The target is a Roadblock/LC7 domain-containing protein from Neptunomonas.

Target sequence: MSKILTKLESLAGTQCSVLYSQGQSAFSTFPVEKSRYAKLAYQAFHHIFKHAHRVNTKYDEAHLQIGNERYICFQVAQECFYISLLPPKSDINKAQKVIRGAHKVLTKLHNSTAPT

Starting antibody Fv, numbered sequentially along each chain: VH: QVQLVQSGAEVKKPGASVKVSCKGSGYTDDILFMHWVRQAPGQRLEWIGEILPEEGSPYYNQKFKGRVTLTVDISASTAYMELSSLRSEDTAVYYCAREFLDPDVGSYVGVWGQGTLVTVSS VL: DVVMTQSPLSLPVTPGEPASISCRSSQSLVDRNGNTYLNWYLQKPGQSPQLLIYGASTRASGVPDRFSGSGSGTDFTLKISRVEAEDVGVYYCMQQFHNPPTFGQGTKVEIK

Co-folded model of the target and the binder:
């Protein structure tokens, strides 16, 4: 479990998160029973960004609301996606601000653990 | 309050290796990257590398071309920097430093150890 | 490597007077979210560096309010509104946006 992801979750008020690097889960705090949902969320966000970038390559944030749960994805780099699960009644603006403030930290995690 | 305590001064001959320790008194789960920086007499500070405390890859300044190795013993809350094939120009004070995150501002290298003098002489 | 250039390199001051130190980077230190990765440190004689300012303008905890940082992009300034005897030492700027992180030459502040 990444201490950096745990800190970001505490500051942002998110429940769990995952960093996908080059199509693979590099760091995750998702519990084992939710790991399939994290992968499905990644696939959905990857698809969304692929098509959105045909219209505007500046899009770097997307949200999915599934029942009472919200998944927020930030594209940190071309092959780097940070996905957070927000509990019900979360402060979404706070989560966005905290995660965007951590952009360099997330980029460093991507670079430190990405295979070449 | 975070404190970093480094191992004592070392005197080495050219060609030897040195391993400097950095223990994080007051260590908590909010530690980010640990950095290593050196300062030769009369010279500016020079970044050596950084390491993620968990199993992330270390990053090194290319200048050290495989002579430096950074490691962490999480259970002992201790980071290590090993520099091999020592030369006289490696004589310097070596610092460890801890990175923090301010989510409103970004990350920054904040707390420094007291420094470890490594003298390389024949 | 990103070159950090400080001016002046030596700054003799009279206690109670202001001091100003310039730091310029060869590349922008601002990320796409507007975060600036420029730090200022004071290294007092015989001591390790102490953080004064991070994010170009954010004062570190416990640093007196006579210290302030400003600037954007590539041009940065550290100001001391009234220099005290305890402020002597070498001041460094550091960038940590580009790899490798790099430091300025240092500005030696001393009482004249």
């Amino acid at each position: 479990m990444s201490k950096i992801l745990t800190k970001l979750e505490s500051l942002a008020g998110t429940q769990c998160s995952v960093l996908y690097s080059q199509g693979q889960s590099a760091f995750s705090t998702f519990p084992v029973e939710k790991s399939r949902y994290a992968k499905l969320a990644y696939q959905a966000f990857h698809h969304i960004f692929k098509h959105a970038h045909r219209v505007n390559t500046k899009y770097d944030e997307a949200h999915l609301q599934i029942g009472n749960e919200r998944y927020i994805c930030f594209q940190v780099a071309q092959e780097c996606f940070y996905i957070s699960l927000l509990p019900p009644k979360s402060d979404i603006n706070k989560a966005q601000k905290v995660i965007r403030g951590a952009h360099k930290v997330l980029t460093k995690l991507h670079n430190s653990t990405a295979p070449t | 309050q975070v404190q970093l305590v480094q191992s004592g001064a070392e005197v080495k001959k050219p060609g030897a290796s040195v391993k400097v320790s950095c223990k994080g008194s007051g260590y908590t789960d909010d530690i980010l990257f640990m950095h290593w920086v050196r300062q030769a007499p009369g010279q500016r500070l020079e970044w050596i590398g950084e390491i993620l405390p968990e199993e992330g890859s270390p990053y090194y300044n290319q200048k050290f071309k495989g002579r430096v190795t950074l490691t962490v013993d999480i259970s002992a809350s201790t980071a290590y920097m090993e520099l091999s094939s020592l030369r006289s120009e490696d004589t310097a004070v070596y610092y460890c430093a801890r990175e923090f995150l301010d989510p409103d501002v970004g990350s920054y290298v904040g707390v420094w150890g007291q420094g470890t003098l490594v003298t390389v002489s024949s | 490597d990103v070159v950090m250039t400080q001016s002046p390199l030596s700054l003799p001051v009279t206690p109670g007077e202001p001091a100003s130190i310039s730091c310029r980077s060869s590349q922008s230190l601002v990320d796409r979210n507007g975060n600036t990765y420029l730090n200022w440190y004071l290294q007092k004689p015989g001591q390790s560096p102490q953080l004064l300012i991070y994010g170009a303008s954010t004062r570190a905890s416990g640093v007196p309010d006579r210290f302030s940082g400003s600037g954007s992009g590539t041009d940065f300034t550290l100001k001391i509104s009234r220099v005290e005897a305890e402020d002597v030492g070498v001041y460094y700027c550091m960038q940590q946006f580009h790899n490798p992180p790099t430091f300025g030459q240092g500005t030696k502040v001393e009482i004249k």

All structures and binding outcomes here are computed predictions, not measurements.

The first design makes heavy-chain Gly56→His + Leu101→Tyr, in CDR-H2 and CDR-H3. Its parent, the starting Fv, cannot be placed reliably on the target, so neither old residue has assignable contacts. The predicted affinity trails that of the parent. The placement stays uncertain, leaving the loss unexplained, and neither substitution is kept.

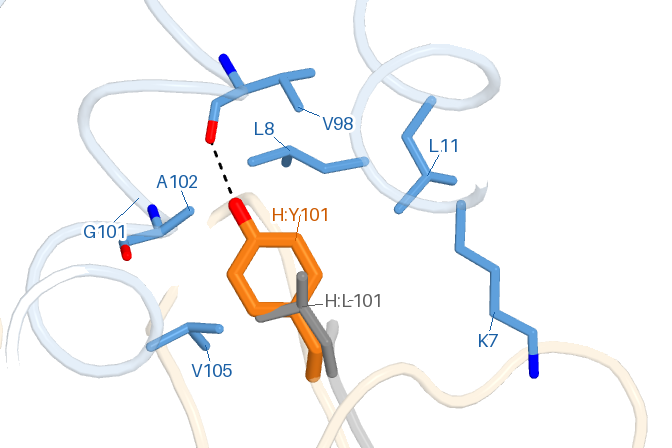
Heavy-chain Leu101→Tyr near target Leu8, Leu11 and Ala102, with the old side chain gray, the new one orange and target residues blue. Throughout, dashed lines are the polar contacts of just the one model drawn; the description keeps to bonds found in a majority of the models.

Heavy-chain Ser57→Ala + Ser107→Thr alters the same loops, again with no established contacts to start from. Calculations indicate that the pair disfavors complex formation. No dependable binding mode emerges to show whether the lost hydroxyl or the added methyl matters, and the parent stays.

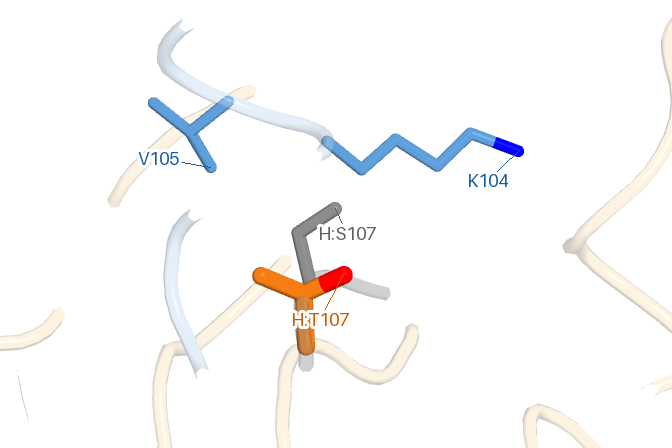
Heavy-chain Ser107→Thr beside target Lys104 and Val105.

Light-chain Gln96→Asp + Pro101→Tyr replaces two CDR-L3 residues whose partners are likewise unknown. It leaves the Fv a far stronger predicted binder and becomes the parent. The complex is now well defined: Asp96 forms a salt bridge and a backbone hydrogen bond with target Lys104, while Tyr101 hydrogen-bonds to target Lys108. These lysines lie one helical turn apart, and engaging both plausibly anchors the Fv, though the credit cannot be divided.

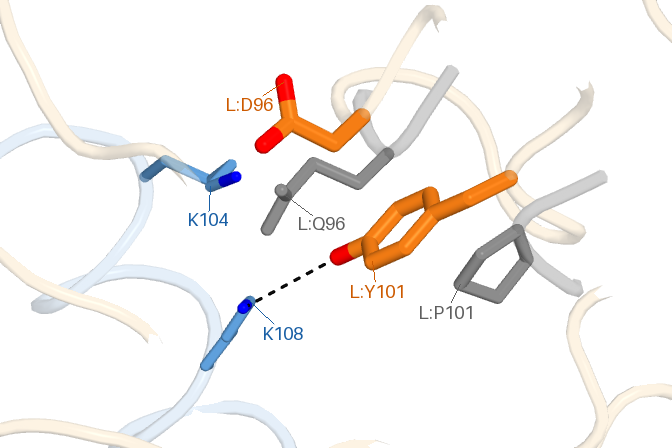
Light-chain Gln96→Asp + Pro101→Tyr with target Lys104 and Lys108.

In heavy-chain Leu101→Phe + light-chain Asn33→Asp, the old leucine rests against target Ala102, and the CDR-L1 asparagine hydrogen-bonds to the backbone and side chain of target Arg100. The design is predicted to perform about like the parent, which is retained. Phe101 additionally reaches target Leu8, Leu11, Val98 and Gly101. Asp33 forms a salt bridge with target Arg100 and a hydrogen bond with His103, but sits near target Asp60. Repulsion between the acids may offset the added contacts.

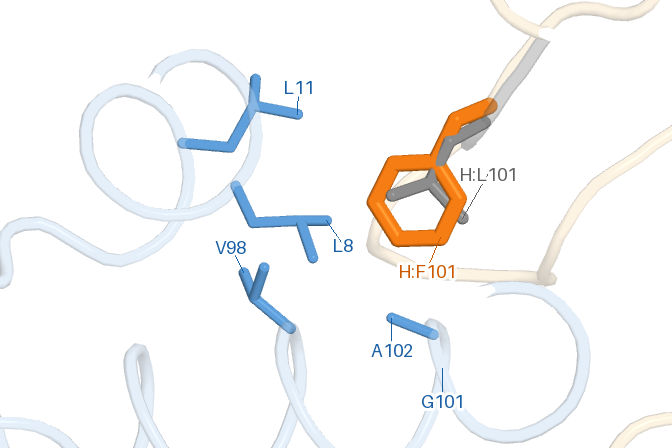
Heavy-chain Leu101→Phe among target Leu8, Leu11, Val98, Gly101 and Ala102.

Heavy-chain Ser107→Arg + light-chain Asp96→Tyr changes two partners of target Lys104, the hydrogen-bonded serine and the salt-bridged aspartate. Applied to the parent, it strongly disfavors modelled binding and is set aside. The Fv no longer settles into a reliable position, probably because the lysine loses its counter-charge and gains a bulky positive neighbor.

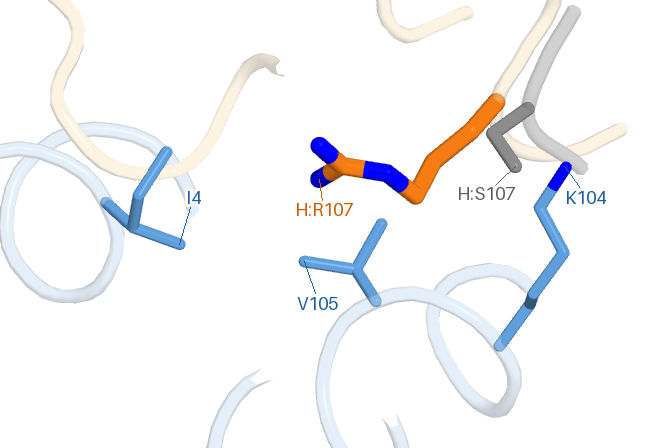
Heavy-chain Ser107→Arg laid onto the parent's pose, near target Ile4, Lys104 and Val105.

Heavy-chain Glu55→Tyr + light-chain Asn35→Leu replaces a CDR-H2 glutamate lying against target Phe27 and a CDR-L1 asparagine hydrogen-bonded to the backbone of target Arg100. The pair improves predicted binding and is carried forward. Tyr55 contacts target Phe27 and Ser112, and Leu35 covers target Gly101. Heavy-chain Asp30 also pairs with target Lys7 and heavy-chain Pro103 reaches target Leu11, although heavy-chain Glu99 loses its salt bridge to target Lys104. Better nonpolar packing may explain the gain, with neither substitution isolated.

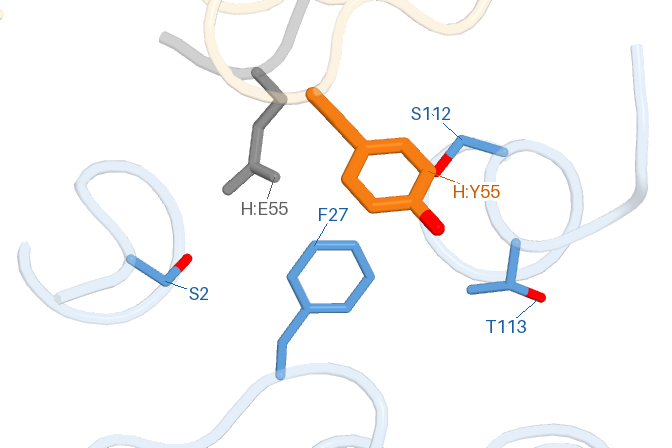
Heavy-chain Glu55→Tyr with target Ser2, Phe27 and Ser112.

Heavy-chain Phe33→Gln + light-chain Leu35→Ala changes the CDR-H1 ring lying on target Lys108 and the leucine over target Gly101. Computed affinity falls far below that of the parent. Gln33 still meets the lysine, but Ala35 makes no lasting contact, and heavy-chain Ser107 loses its hydrogen bond to target Lys104. Both substitutions remove nonpolar surface, the likely cost, and both are dropped.

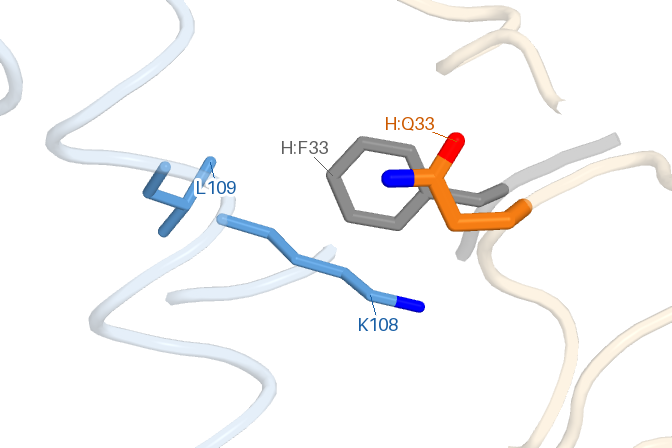
Heavy-chain Phe33→Gln beside target Lys108 and Leu109.

Heavy-chain Phe33→Gln + Pro103→Leu combines the same change at target Lys108 with replacement of the CDR-H3 proline seated on target Leu11 and Val98. By calculation, complex formation is strongly disfavored, and the parent stands. The model is too uncertain to assign contacts. A second loss involving Gln33 casts suspicion on it, but removing proline could also loosen the loop.

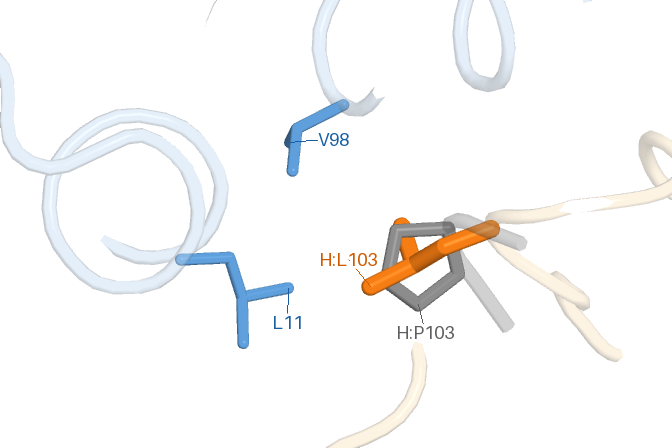
Heavy-chain Pro103→Leu near target Leu11 and Val98.

Heavy-chain Tyr55→Ala + Pro58→Thr exchanges the CDR-H2 tyrosine touching target Phe27 and Ser112 and a proline with no persistent target contact. The result is a much weaker predicted binder, which is not kept. Neither new residue holds the target, and heavy-chain Pro103 leaves target Leu11. Lost ring packing, a changed loop shape or both could be responsible.

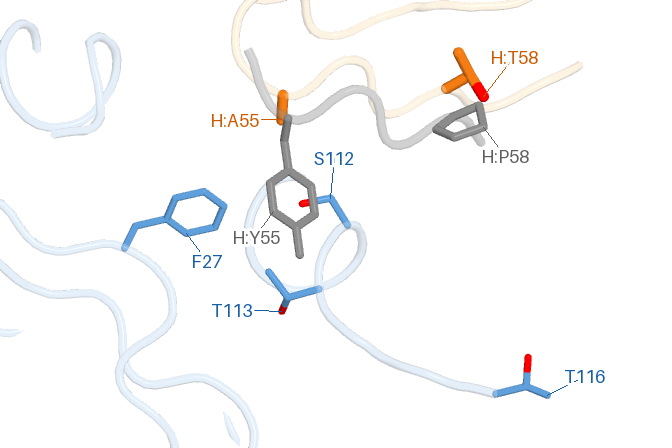
Heavy-chain Tyr55→Ala + Pro58→Thr with target Phe27, Ser112, Thr113 and Thr116.

In heavy-chain Gly106→Arg + light-chain Arg32→Ser, the CDR-H3 glycine only grazes target Gly101. The CDR-L1 arginine forms a salt bridge with target Asp60, hydrogen-bonds to the Gln75 backbone and lies against His103. The design underperforms the parent by a wide predicted margin and is dropped. Ser32 keeps none of these contacts, Arg106 still only grazes the target, and CDR-H3 packing shifts. Serine's short reach and lack of charge probably contribute, as may the loss of glycine's flexibility.

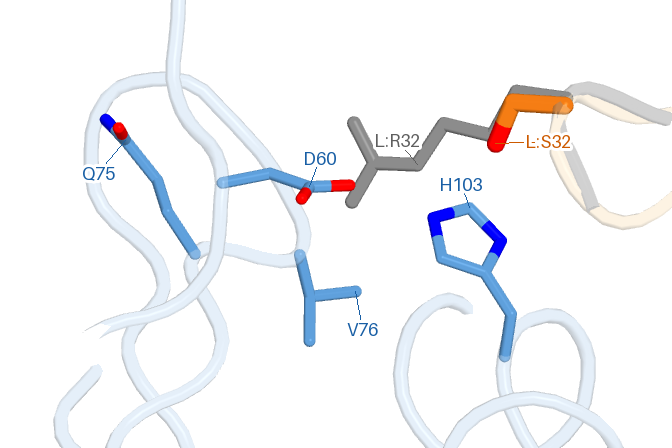
Light-chain Arg32→Ser with target Asp60, Gln75, Val76 and His103.

Heavy-chain Thr28→Glu + Pro103→Trp alters a CDR-H1 threonine that brushes target Lys3 and the proline on target Leu11 and Val98. On the parent background, it heavily disfavors predicted binding and is not retained. Trp103 adds target Leu8 and Ala102 to those contacts, Glu28 stays marginal, and heavy-chain Asp30 loses its salt bridge to target Lys7. The proline's hold on loop shape may be worth more than broader packing.

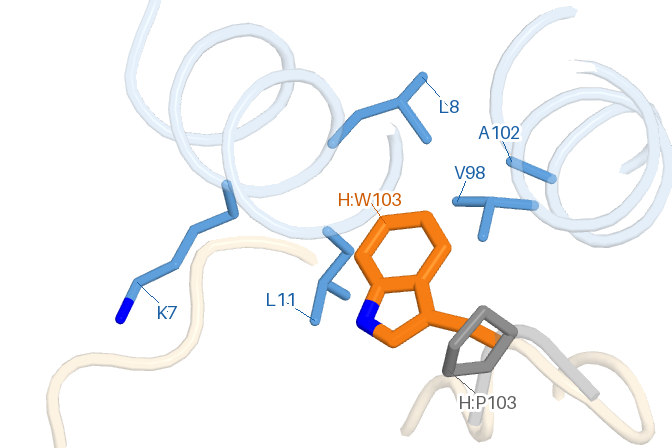
Heavy-chain Pro103→Trp among target Leu8, Leu11, Val98 and Ala102.

Heavy-chain Glu50→Gln + light-chain Asn33→Glu changes the CDR-H2 acid paired with target Lys108 and the asparagine bonded to target Arg100. It greatly weakens computed binding, so the parent remains. Gln50 loses the salt bridge and scarcely reaches the lysine. Glu33 pairs with target Arg100 but approaches target Asp60. Since aspartate in a similar arrangement was part of a neutral design, the lost charge at heavy-chain position 50 is the likelier cause.

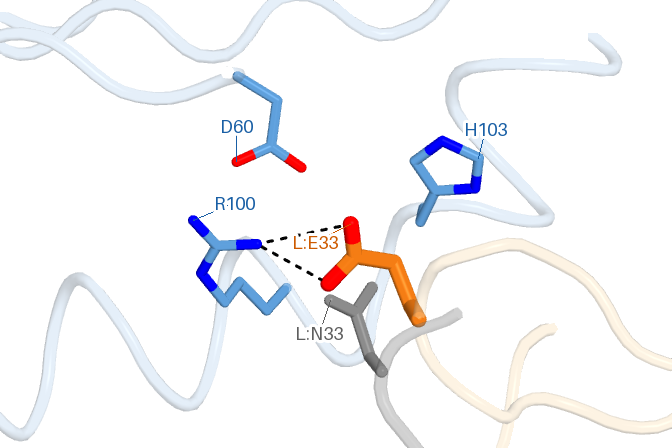
Light-chain Asn33→Glu with target Asp60, Arg100 and His103.

Heavy-chain Leu101→Ile + light-chain Asp96→Pro replaces the leucine on target Ala102 and the aspartate holding target Lys104. Expected affinity lags far behind the parent's, and the pair is discarded. No trustworthy complex forms in the model, as when tyrosine replaced this aspartate. Proline offers neither a charge nor a backbone NH, so losing the lysine anchor is a reasonable explanation, though isoleucine may contribute.

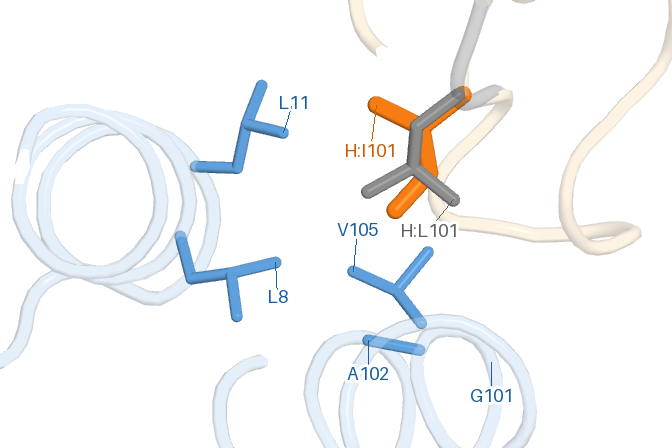
Heavy-chain Leu101→Ile near target Leu8, Leu11, Ala102 and Val105.

Heavy-chain Phe33→Thr + Leu101→Ile puts β-branched residues in place of those touching target Lys108 and Ala102. Calculations show complex formation to be much less favorable, and the parent is unchanged. Ile101 keeps its contact, but Thr33 hardly meets the lysine. Among other shifts, heavy-chain Leu52 leaves target Ile4. Every replacement of Phe33 accompanies a large loss, suggesting that its ring matters as a surface for the lysine's aliphatic stem.

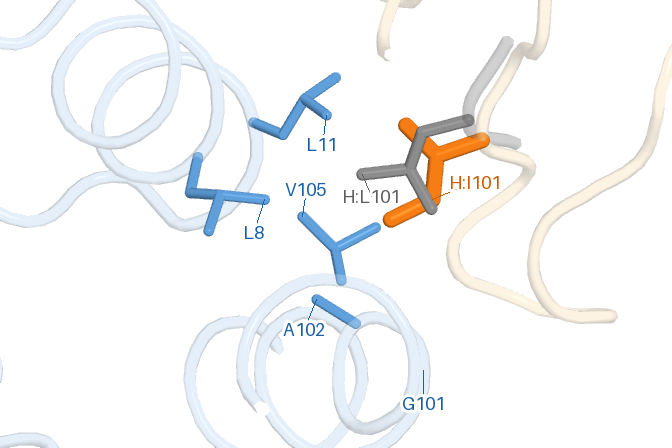
Heavy-chain Leu101→Ile with target Leu8, Leu11, Gly101 and Ala102.

Heavy-chain Gly106→Leu + light-chain Asn33→Tyr enlarges the glycine skimming target Gly101 and the asparagine on target Arg100. It leaves a far weaker predicted binder and is not adopted. Tyr33 hydrogen-bonds to target Asp60 and lies against Asp60, Arg100 and His103. Leu106 gains nothing, while heavy-chain Pro103 and Ser107 lose target Val98 and Lys104, respectively. As with arginine, a side chain at position 106 appears to disturb CDR-H3.

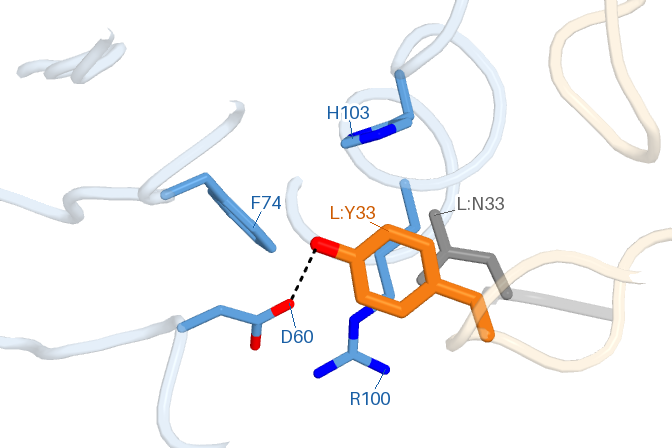
Light-chain Asn33→Tyr among target Asp60, Phe74, Arg100 and His103.

Heavy-chain Thr28→Ala + light-chain Asn33→Gly shortens the threonine at the edge of target Lys3 and the asparagine bonded to target Arg100. The design is predicted to underperform the parent, which stays. Neither new residue maintains contact, and light-chain Arg32 loses its bonds to target Asp60 and Gln75. Glycine may make CDR-L1 too mobile to position that arginine.

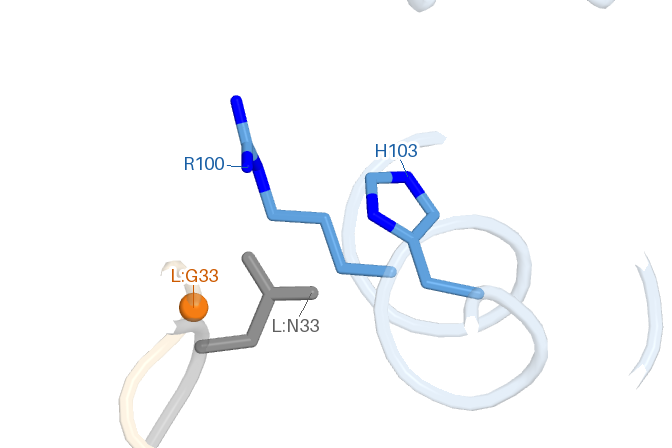
Light-chain Asn33→Gly beside target Arg100 and His103.

Heavy-chain Tyr55→Ala + light-chain Asn33→Tyr replaces the ring on target Phe27 and Ser112 and the asparagine on target Arg100. Applied to the parent, it favors predicted binding and is carried forward. Ala55 only brushes the tyrosine's partners, while Tyr33 again hydrogen-bonds to target Asp60 and spans Arg100 and His103. A neutral ring with a hydroxyl plausibly suits this patch of mixed charge. Each substitution earlier appeared in a much poorer design, which points to their companions, heavy-chain Pro58→Thr and Gly106→Leu, although effects need not be additive.

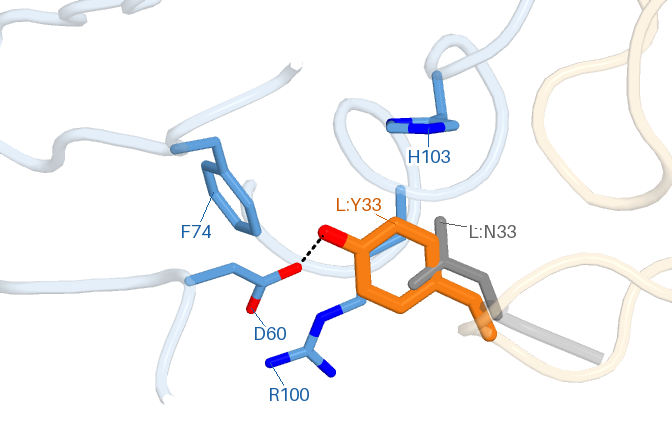
Light-chain Asn33→Tyr with target Asp60, Phe74, Arg100 and His103.

This design ranks best overall, with a confidently modelled interface and predicted binding far better than the start's. Relative to the start, it carries heavy-chain Glu55→Ala and light-chain Asn33→Tyr + Asn35→Leu + Gln96→Asp + Pro101→Tyr.

Its sequence is: VH: QVQLVQSGAEVKKPGASVKVSCKGSGYTDDILFMHWVRQAPGQRLEWIGEILPEAGSPYYNQKFKGRVTLTVDISASTAYMELSSLRSEDTAVYYCAREFLDPDVGSYVGVWGQGTLVTVSS VL: DVVMTQSPLSLPVTPGEPASISCRSSQSLVDRYGLTYLNWYLQKPGQSPQLLIYGASTRASGVPDRFSGSGSGTDFTLKISRVEAEDVGVYYCMQDFHNPYTFGQGTKVEIK

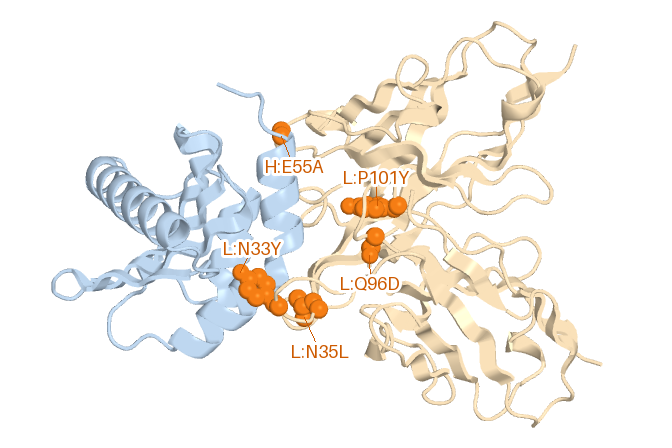
The whole final complex, with the target pale blue, the binder pale orange and side chains that differ from the start as orange spheres.

Because substitutions come in pairs, preferences at single positions are inferences. The predictions favor acids facing the target's helical lysines, above all light-chain Asp96 at target Lys104 and heavy-chain Glu50 at target Lys108. In the best model, heavy-chain Glu99, Asp104 and Asp29 add salt bridges to target Lys108, Lys97 and Lys7, respectively. Around target Asp60, Arg100 and His103, the favored partners are instead a long cation and a neutral aromatic, light-chain Arg32 and Tyr33.

The predictions also favor nonpolar cover: heavy-chain Phe33 on target Lys108, heavy-chain Leu101 (or possibly phenylalanine) on target Ala102, heavy-chain Pro103 on target Leu11 and Val98, and light-chain Leu35 on target Gly101. Heavy-chain position 55 can be small. Designs fare worse in the models when they remove the anchoring acids, shrink the CDR-L1 contacts, lose the heavy-chain Phe33 ring, or replace heavy-chain Pro58, Pro103 or Gly106, which probably shape their loops.